# Reading a nanobody interface with a DUF3343 protein

The target is a DUF3343 domain-containing protein from Eubacteriales. Its binding site spans strands carrying M4, T30 to P33, R47 and R75, with nearby loops and the helical residues D19 and S23.

Target sequence: MNEMYIVSFNSTHHAIKTDKILSENEVTSTTLPTPREITASCGISIRFLYNDIDKVSNILKDNNIEYKGIFHIKRLEDGKKEVKKID

Starting nanobody: QVQLVETGGGLVQAGGSLRLSCAASGSISSILAMGWFRQAPGKEREFVATIIWEDGWGYYADSVKGRFTISRDNGKNMVYLQMHSLKPEDTAIYYCAAARKGNRTPWINPDYWGQGTQVTVSS

Here is the predicted structure of the unmutated complex.
């Protein structure tokens, strides 16, 4: 697959809280260091599936969790990456 | 079960380069991610890099960003860590690790570990 969806956080606390709620709701997702394409600084992100975008967004809203953004990252044929902030 | 065997460790001068290899065998279809951790004397083991097996996306610890590159060869069930601009603080035992599908924290708690290979960077 040449694309992925992540939510990035400025706070480890918010990332951990979000991961816990996603796990409780059985959302397939993985915590990972924030990709270089989004920030040069330290951070935690959660990678999830396209079909779960709305579920992830609603969890963040319903729990008042601050986040840096929700991103769609696409790997192009020339090896370059296209990053779009989708929320 | 998954077995992991590291190769490529050794002694190198500061500023030098080294490439580590990890051969995976066994239940390869169950792997979500493979990666590298390291442990220096007197320190806790720390995350270095991980790659999502399905799509080859690599993720890195801040201390190695821009100097190390993780890659995979699906045809040979191999993962590589290319290390450049090595520093004495990179001296450690480097462990290959793998995480099964369903593991939520492959960069913290992988499911399988290799035996480790020593990397020593002299000043």
């Amino acid at each position: 697959m040449n694309e992925m969806y992540i939510v990035s956080f400025n706070s480890t606390h918010h990332a951990i809280k979000t991961d816990k709620i996603l796990s409780e709701n059985e959302v397939t997702s993985t915590t990972l260091p924030t990709p270089r394409e989004i920030t040069a600084s330290c951070g935690i992100s959660i990678r999830f599936l396209y079909n779960d975008i709305d579920k992830v967004s609603n969890i963040l809203k319903d729990n008042n969790i601050e986040y840096k953004g929700i991103f769609h990252i696409k790997r192009l044929e020339d090896g370059k990456k296209e990053v779009k902030k989708i929320d | 079960q998954v077995q992991l065997v590291e190769t490529g460790g050794g002694l190198v001068q500061a500023g030098g380069s080294l490439r580590l290899s990890c051969a995976a065998s066994g239940s390869i279809s169950s792997i979500l991610a493979m990666g590298w951790f390291r442990q220096a004397p007197g320190k806790e083991r720390e995350f270095v890099a991980t790659i999502i097996w399905e799509d080859g996306w690599g993720y890195y610890a801040d201390s190695v960003k821009g100097r190390f590159t993780i890659s995979r060869d699906n045809g040979k069930n191999m993962v590589y860590l290319q290390m450049h601009s090595l520093k004495p603080e990179d001296t450690a035992i480097y462990y290959c690790a793998a995480a099964r599908k369903g593991n939520r924290t492959p960069w913290i708690n992988p499911d399988y570990w290799g035996q480790g290979t020593q990397v020593t960077v002299s000043s």

Numbering is sequential along each chain and follows no antibody scheme. All structures and binding outcomes here are computed, and none has been measured. Each candidate mutates the best nanobody so far, the reference, and is compared with it.

## 1. Positions 55 and 105

Problem: Should we worry about changing D to N at position 55 and T to S at position 105?

Solution: No, predicted binding improves, and this becomes the reference. In CDR2, N55 loses the salt bridge to target R47, which binder E54 takes over. In CDR3, S105 hydrogen-bonds to target T31, which threonine only grazes. This candidate alone cannot divide the credit.

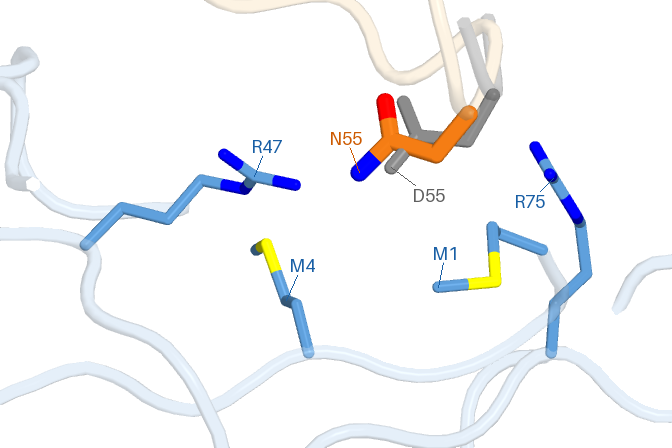
D to N at position 55, with the old side chain gray, the new orange, and target M1, M4, R47 and R75 blue. In every panel, a dashed line is a polar contact in that particular model; the description keeps to bonds found in a majority of the models.

## 2. Positions 105 and 106

Problem: Which way does affinity move with S to T at position 105 and P to F at position 106?

Solution: Sharply downward, in the prediction. In the reference, S105 bonds to target T31 and P106 rests against target T30. The candidate cannot be placed reliably, so its contacts offer no explanation.

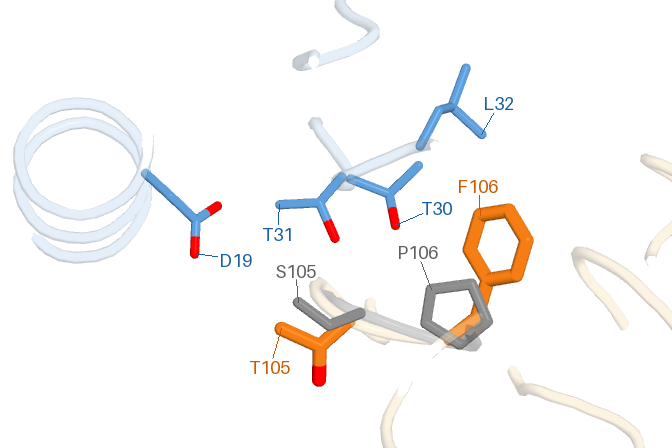
S to T at position 105 and P to F at position 106, with target D19, T30, T31 and L32.

## 3. Position 105

Problem: Does S to T at position 105 alone make a stronger or weaker binder?

Solution: A much weaker one is predicted. The hydrogen bond to target T31 gives way to a glancing contact. Both residues carry a hydroxyl, so threonine's extra methyl may hinder the fit.

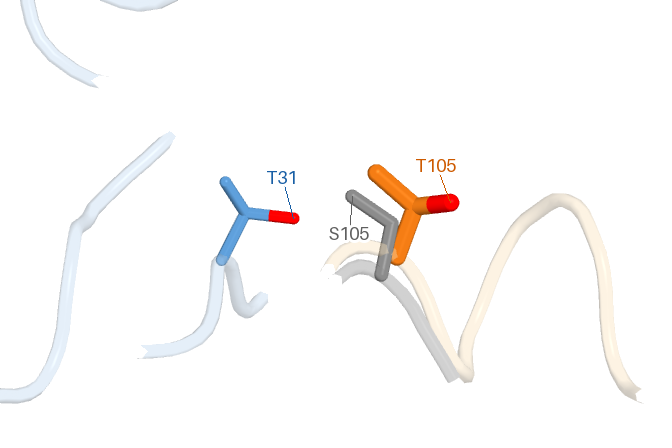
S to T at position 105, with target T31.

## 4. Position 32

Problem: Is the effect of L to V at position 32 positive, negative or null?

Solution: The predicted effect is negative. This CDR1 leucine only brushes target T30, and valine makes no lasting contact. Binder Y59 loses target P35, and binder R104 loses a backbone bond to target T31, suggesting that leucine supports neighbouring loops.

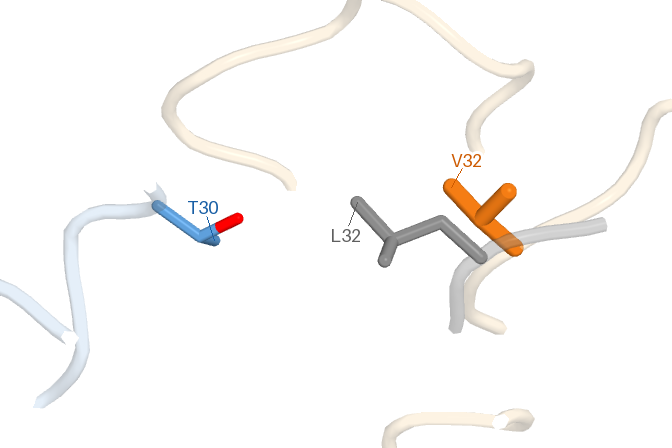
L to V at binder position 32, with target T30.

## 5. Position 55

Problem: Would you keep or drop N to D at position 55?

Solution: Keep it, since modelled binding improves. Aspartate reclaims the salt bridge to target R47 from binder E54, and binder I52 and Y59 regain their contacts with that arginine. The charge pairing seems to work better from here. The new reference carries D55 and S105.

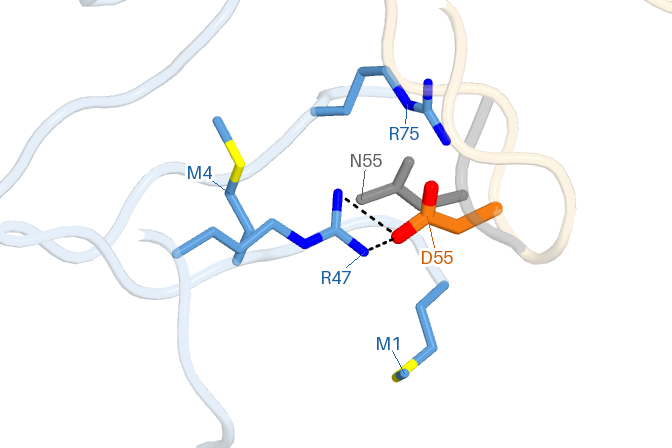
N to D at position 55, with target M1, M4, R47 and R75.

## 6. Position 59

Problem: Is Y to F at position 59 worth synthesizing for tighter binding?

Solution: Likely so, as predicted binding improves, and F59 joins the reference. This CDR2 ring still lies against target M4, L32, P33 and P35, giving up only its hydrogen bond to target R47. The largely nonpolar patch apparently prefers a ring without a hydroxyl.

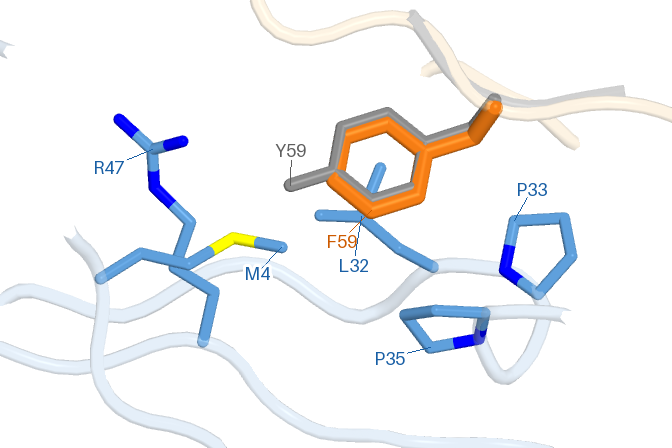
Y to F at position 59, with target M4, L32, P33, P35 and R47.

## 7. Position 57

Problem: Should we worry about W to D at position 57?

Solution: Yes, binding is predicted to worsen greatly. In CDR2, W57 covers target E3, M4, I73, R75 and K81, whereas the candidate has no dependable bound arrangement. The nearby positive charges presumably cannot compensate for the lost nonpolar surface.

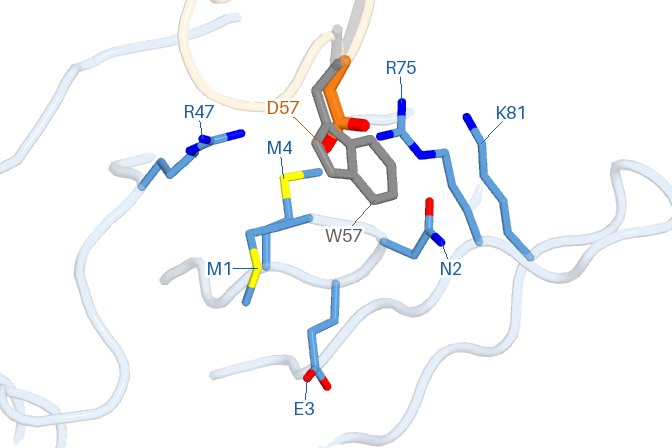
W to D at position 57, overlaid on the reference pose, with target M4, R47, R75 and K81.

## 8. Position 59

Problem: Where does affinity go with F to V at position 59?

Solution: Computed affinity falls steeply. Valine keeps target P33 but loses M4, L32 and P35. Being hydrophobic seems insufficient without the ring's reach.

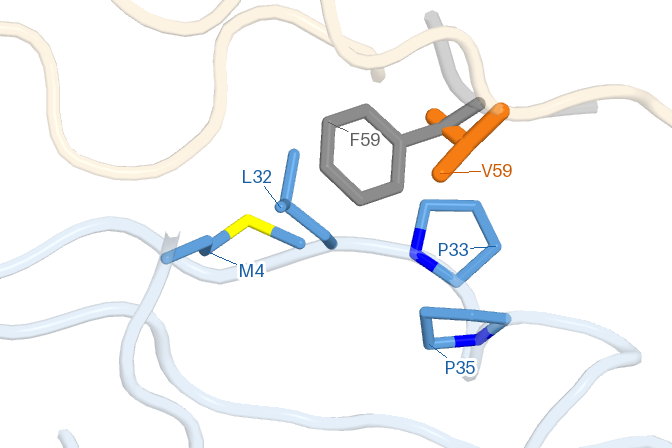
F to V at position 59, with target M4, L32, P33 and P35.

## 9. Position 52

Problem: Would I to E at position 52 give a stronger or weaker binder?

Solution: Weaker, by prediction. This CDR2 isoleucine sits against target L32 and R47, while glutamate merely skims them and forms no salt bridge. It probably sacrifices packing without gaining a partner for its charge.

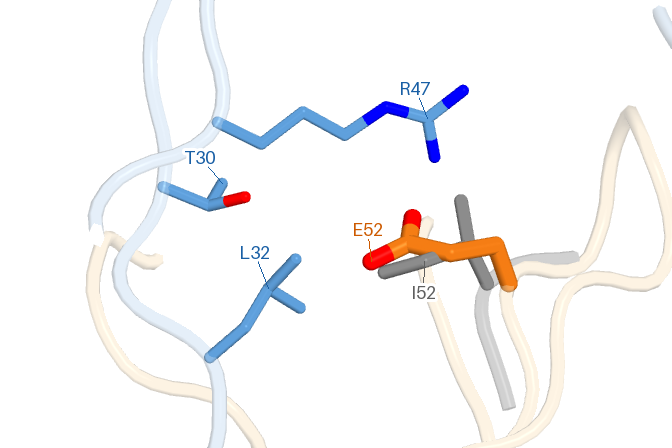
I to E at position 52, with target T30, L32 and R47.

## 10. Position 32

Problem: Does L to D at position 32 have a positive, negative or null effect?

Solution: The computed effect is negative. The faint contact with target T30 disappears, and binder I52 parts from target L32. As with valine, the cost may be indirect.

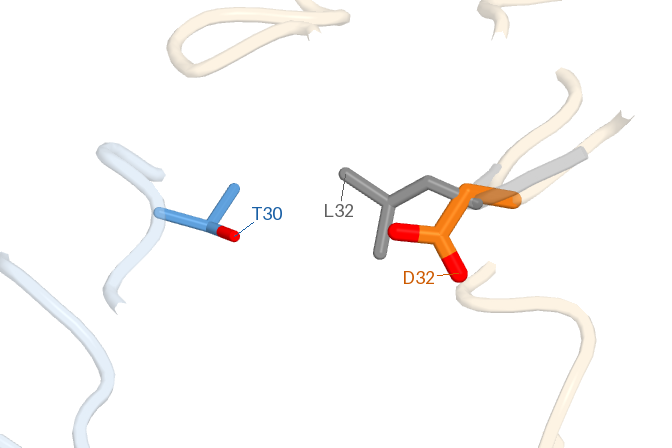
L to D at binder position 32, with target T30.

## 11. Position 57

Problem: Do we keep or drop W to K at position 57?

Solution: Drop it, since predicted binding suffers badly. No trustworthy placement emerges to compare with tryptophan's broad packing. With both charges faring poorly, the likely requirement is nonpolar bulk.

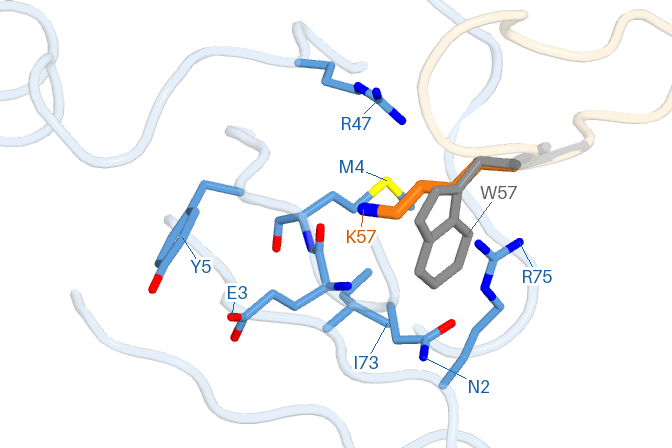
W to K at position 57, overlaid on the reference pose, with target E3, M4, I73 and R75.

## 12. Position 57

Problem: If tighter binding is the goal, is W to F at position 57 worth making?

Solution: Probably not, as predicted binding is about the same, and W57 stays. Phenylalanine keeps target E3, M4, R75 and K81, trading I73 for N2, while binder G56 loses its backbone bond to target R75. A smaller ring appears sufficient.

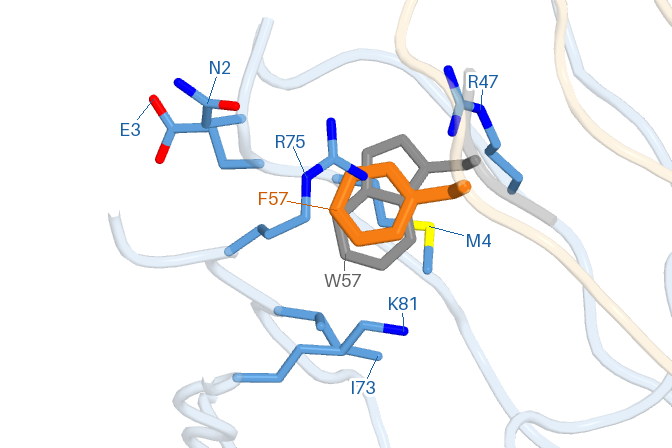
W to F at position 57, with target N2, E3, M4, I73, R75 and K81.

## 13. Position 104

Problem: Should R to K at position 104 concern us?

Solution: Yes, much weaker binding is predicted. In CDR3, lysine retains the salt bridge to target D19 and the backbone bonds to T31. It loses the hydrogen bond to target V27's backbone but gains others to S23 and the S29 backbone. Arginine's flat, branched tip may fit better, though these contacts hardly explain so large a loss.

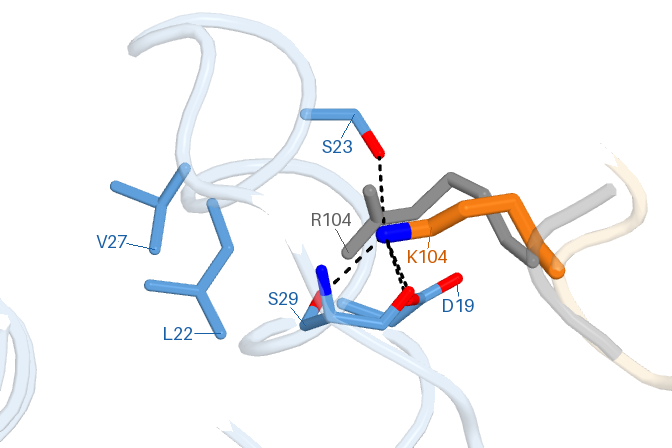
R to K at position 104, with target D19, L22, S23, V27 and S29.

## 14. Position 57

Problem: In which direction does W to Q at position 57 move affinity?

Solution: Downward, as modelled. Glutamine still meets target M4 and R75 and bonds to the backbones of N2 and I73, but loses packing against E3, I73 and K81. Polar bonds seem an incomplete substitute for nonpolar coverage.

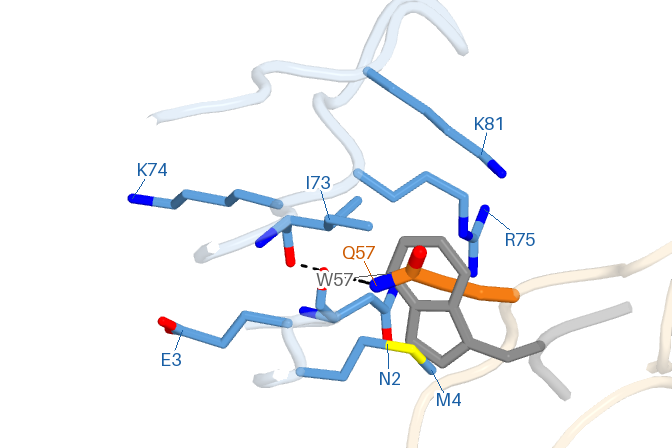
W to Q at position 57, with target N2, M4, I73 and R75.

## 15. Positions 52 and 59

Problem: Is the binder stronger or weaker with I to F at position 52 and F to Y at position 59?

Solution: Far weaker, in the prediction. F52 exchanges target L32 for T30, Y59 loses target M4 and P35, and binder D55 and G56 lose their backbone bonds to target R75. Added bulk may displace CDR2, although the share due to F52 is unknown.

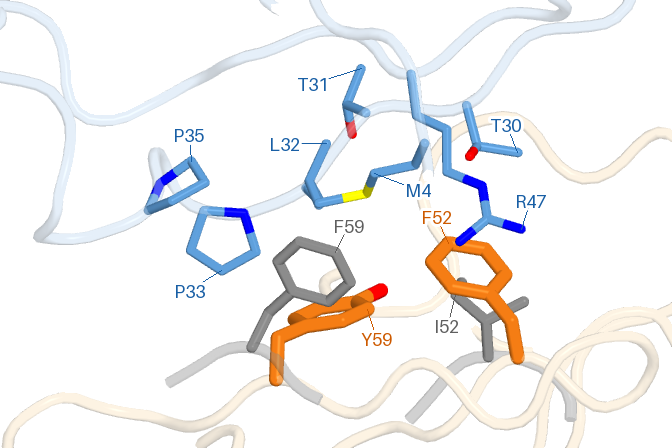
I to F at position 52 and F to Y at position 59, with target M4, T30, L32, P33, P35 and R47.

## 16. Position 57

Problem: Is W to L at position 57 positive, negative or null for affinity?

Solution: Roughly null, as computed, so the reference stands. Leucine reaches the same target residues as tryptophan: E3, M4, I73, R75 and K81. An aromatic ring therefore looks unnecessary.

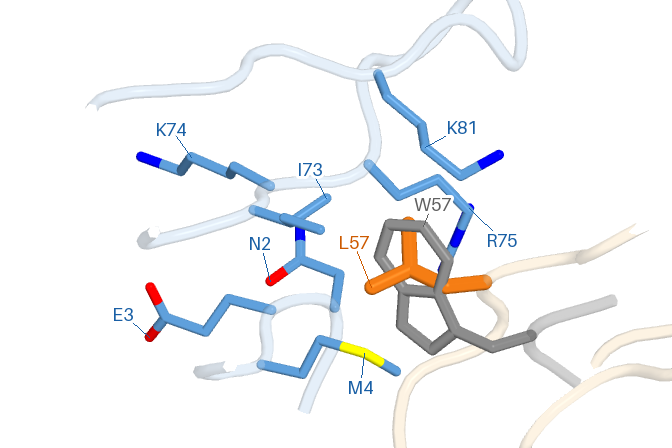
W to L at position 57, with target E3, M4, I73, R75 and K81.

## 17. Position 107

Problem: Would you keep or drop W to T at position 107?

Solution: Either would do, since predicted binding scarcely shifts, and the reference retains W107. In CDR3, threonine keeps target P33 but loses L32, I44 and the hydrogen bonds to T31. Binder R104 and S105 also lose bonding to target T31. The contacts do not explain this tolerance, which suggests that serine's advantage at 105 involves more than its hydrogen bond.

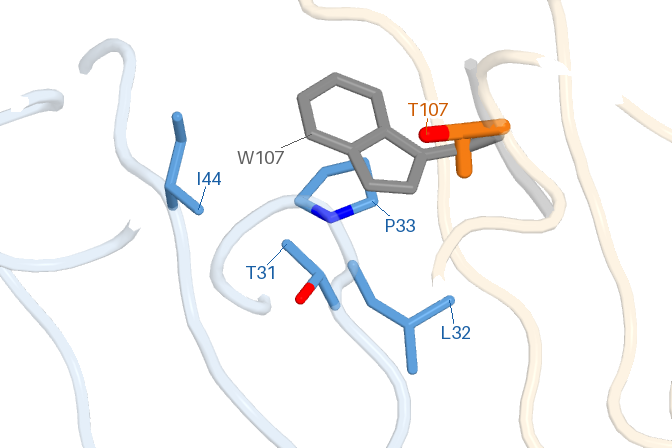
W to T at position 107, with target T31, L32, P33 and I44.

## 18. Positions 104 and 106

Problem: Is R to S at position 104, with P to H at position 106, worth synthesizing?

Solution: No, it is expected to bind far worse. S104 replaces the salt bridge to target D19 with a hydrogen bond and loses S23, V27 and S29. H106 bonds to target T30 and T31 in place of proline's packing against T30. Lost reach or lost loop rigidity could be responsible, and this pair cannot separate them.

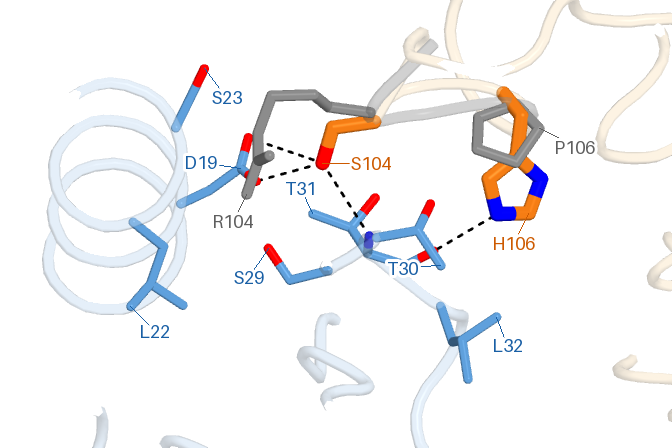
R to S at position 104 and P to H at position 106, with target D19, S23, S29, T30 and T31.

## What the target wants

The best design is candidate 6, predicted to bind far better than the start, with a confidently modelled interface. It carries T to S at position 105 and Y to F at position 59.

Final nanobody: QVQLVETGGGLVQAGGSLRLSCAASGSISSILAMGWFRQAPGKEREFVATIIWEDGWGFYADSVKGRFTISRDNGKNMVYLQMHSLKPEDTAIYYCAAARKGNRSPWINPDYWGQGTQVTVSS

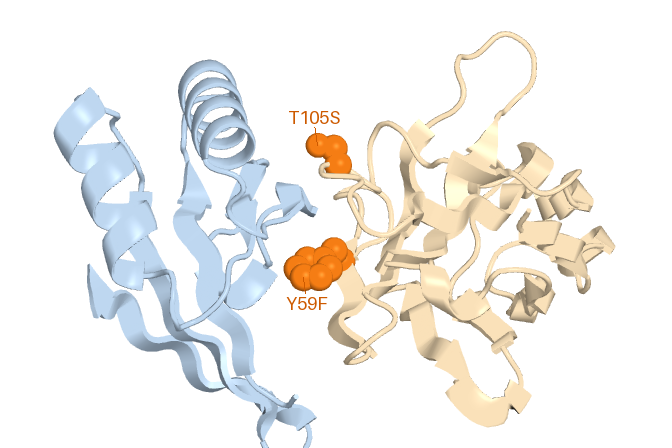
The final complex, with the target pale blue, the binder pale orange, and side chains that differ from the start as orange spheres.

In CDR2, the predictions favor phenylalanine at 59 across target M4, L32, P33 and P35, isoleucine at 52 against target L32, and aspartate at 55 paired with target R47. At 57 they favor a sizeable hydrophobic residue, with tryptophan, phenylalanine and leucine comparable.

In CDR3, they favor arginine at 104 reaching target D19 and serine at 105 beside target T31. Proline at 106 is a prudent choice, though never changed alone, while 107 tolerates threonine. In CDR1, leucine at 32 is preferred despite its slight contact.

They argue against charged or polar residues at 57, valine at 59, glutamate at 52, and valine or aspartate at 32. Even conservative choices, such as lysine at 104 or threonine at 105, carry large predicted costs.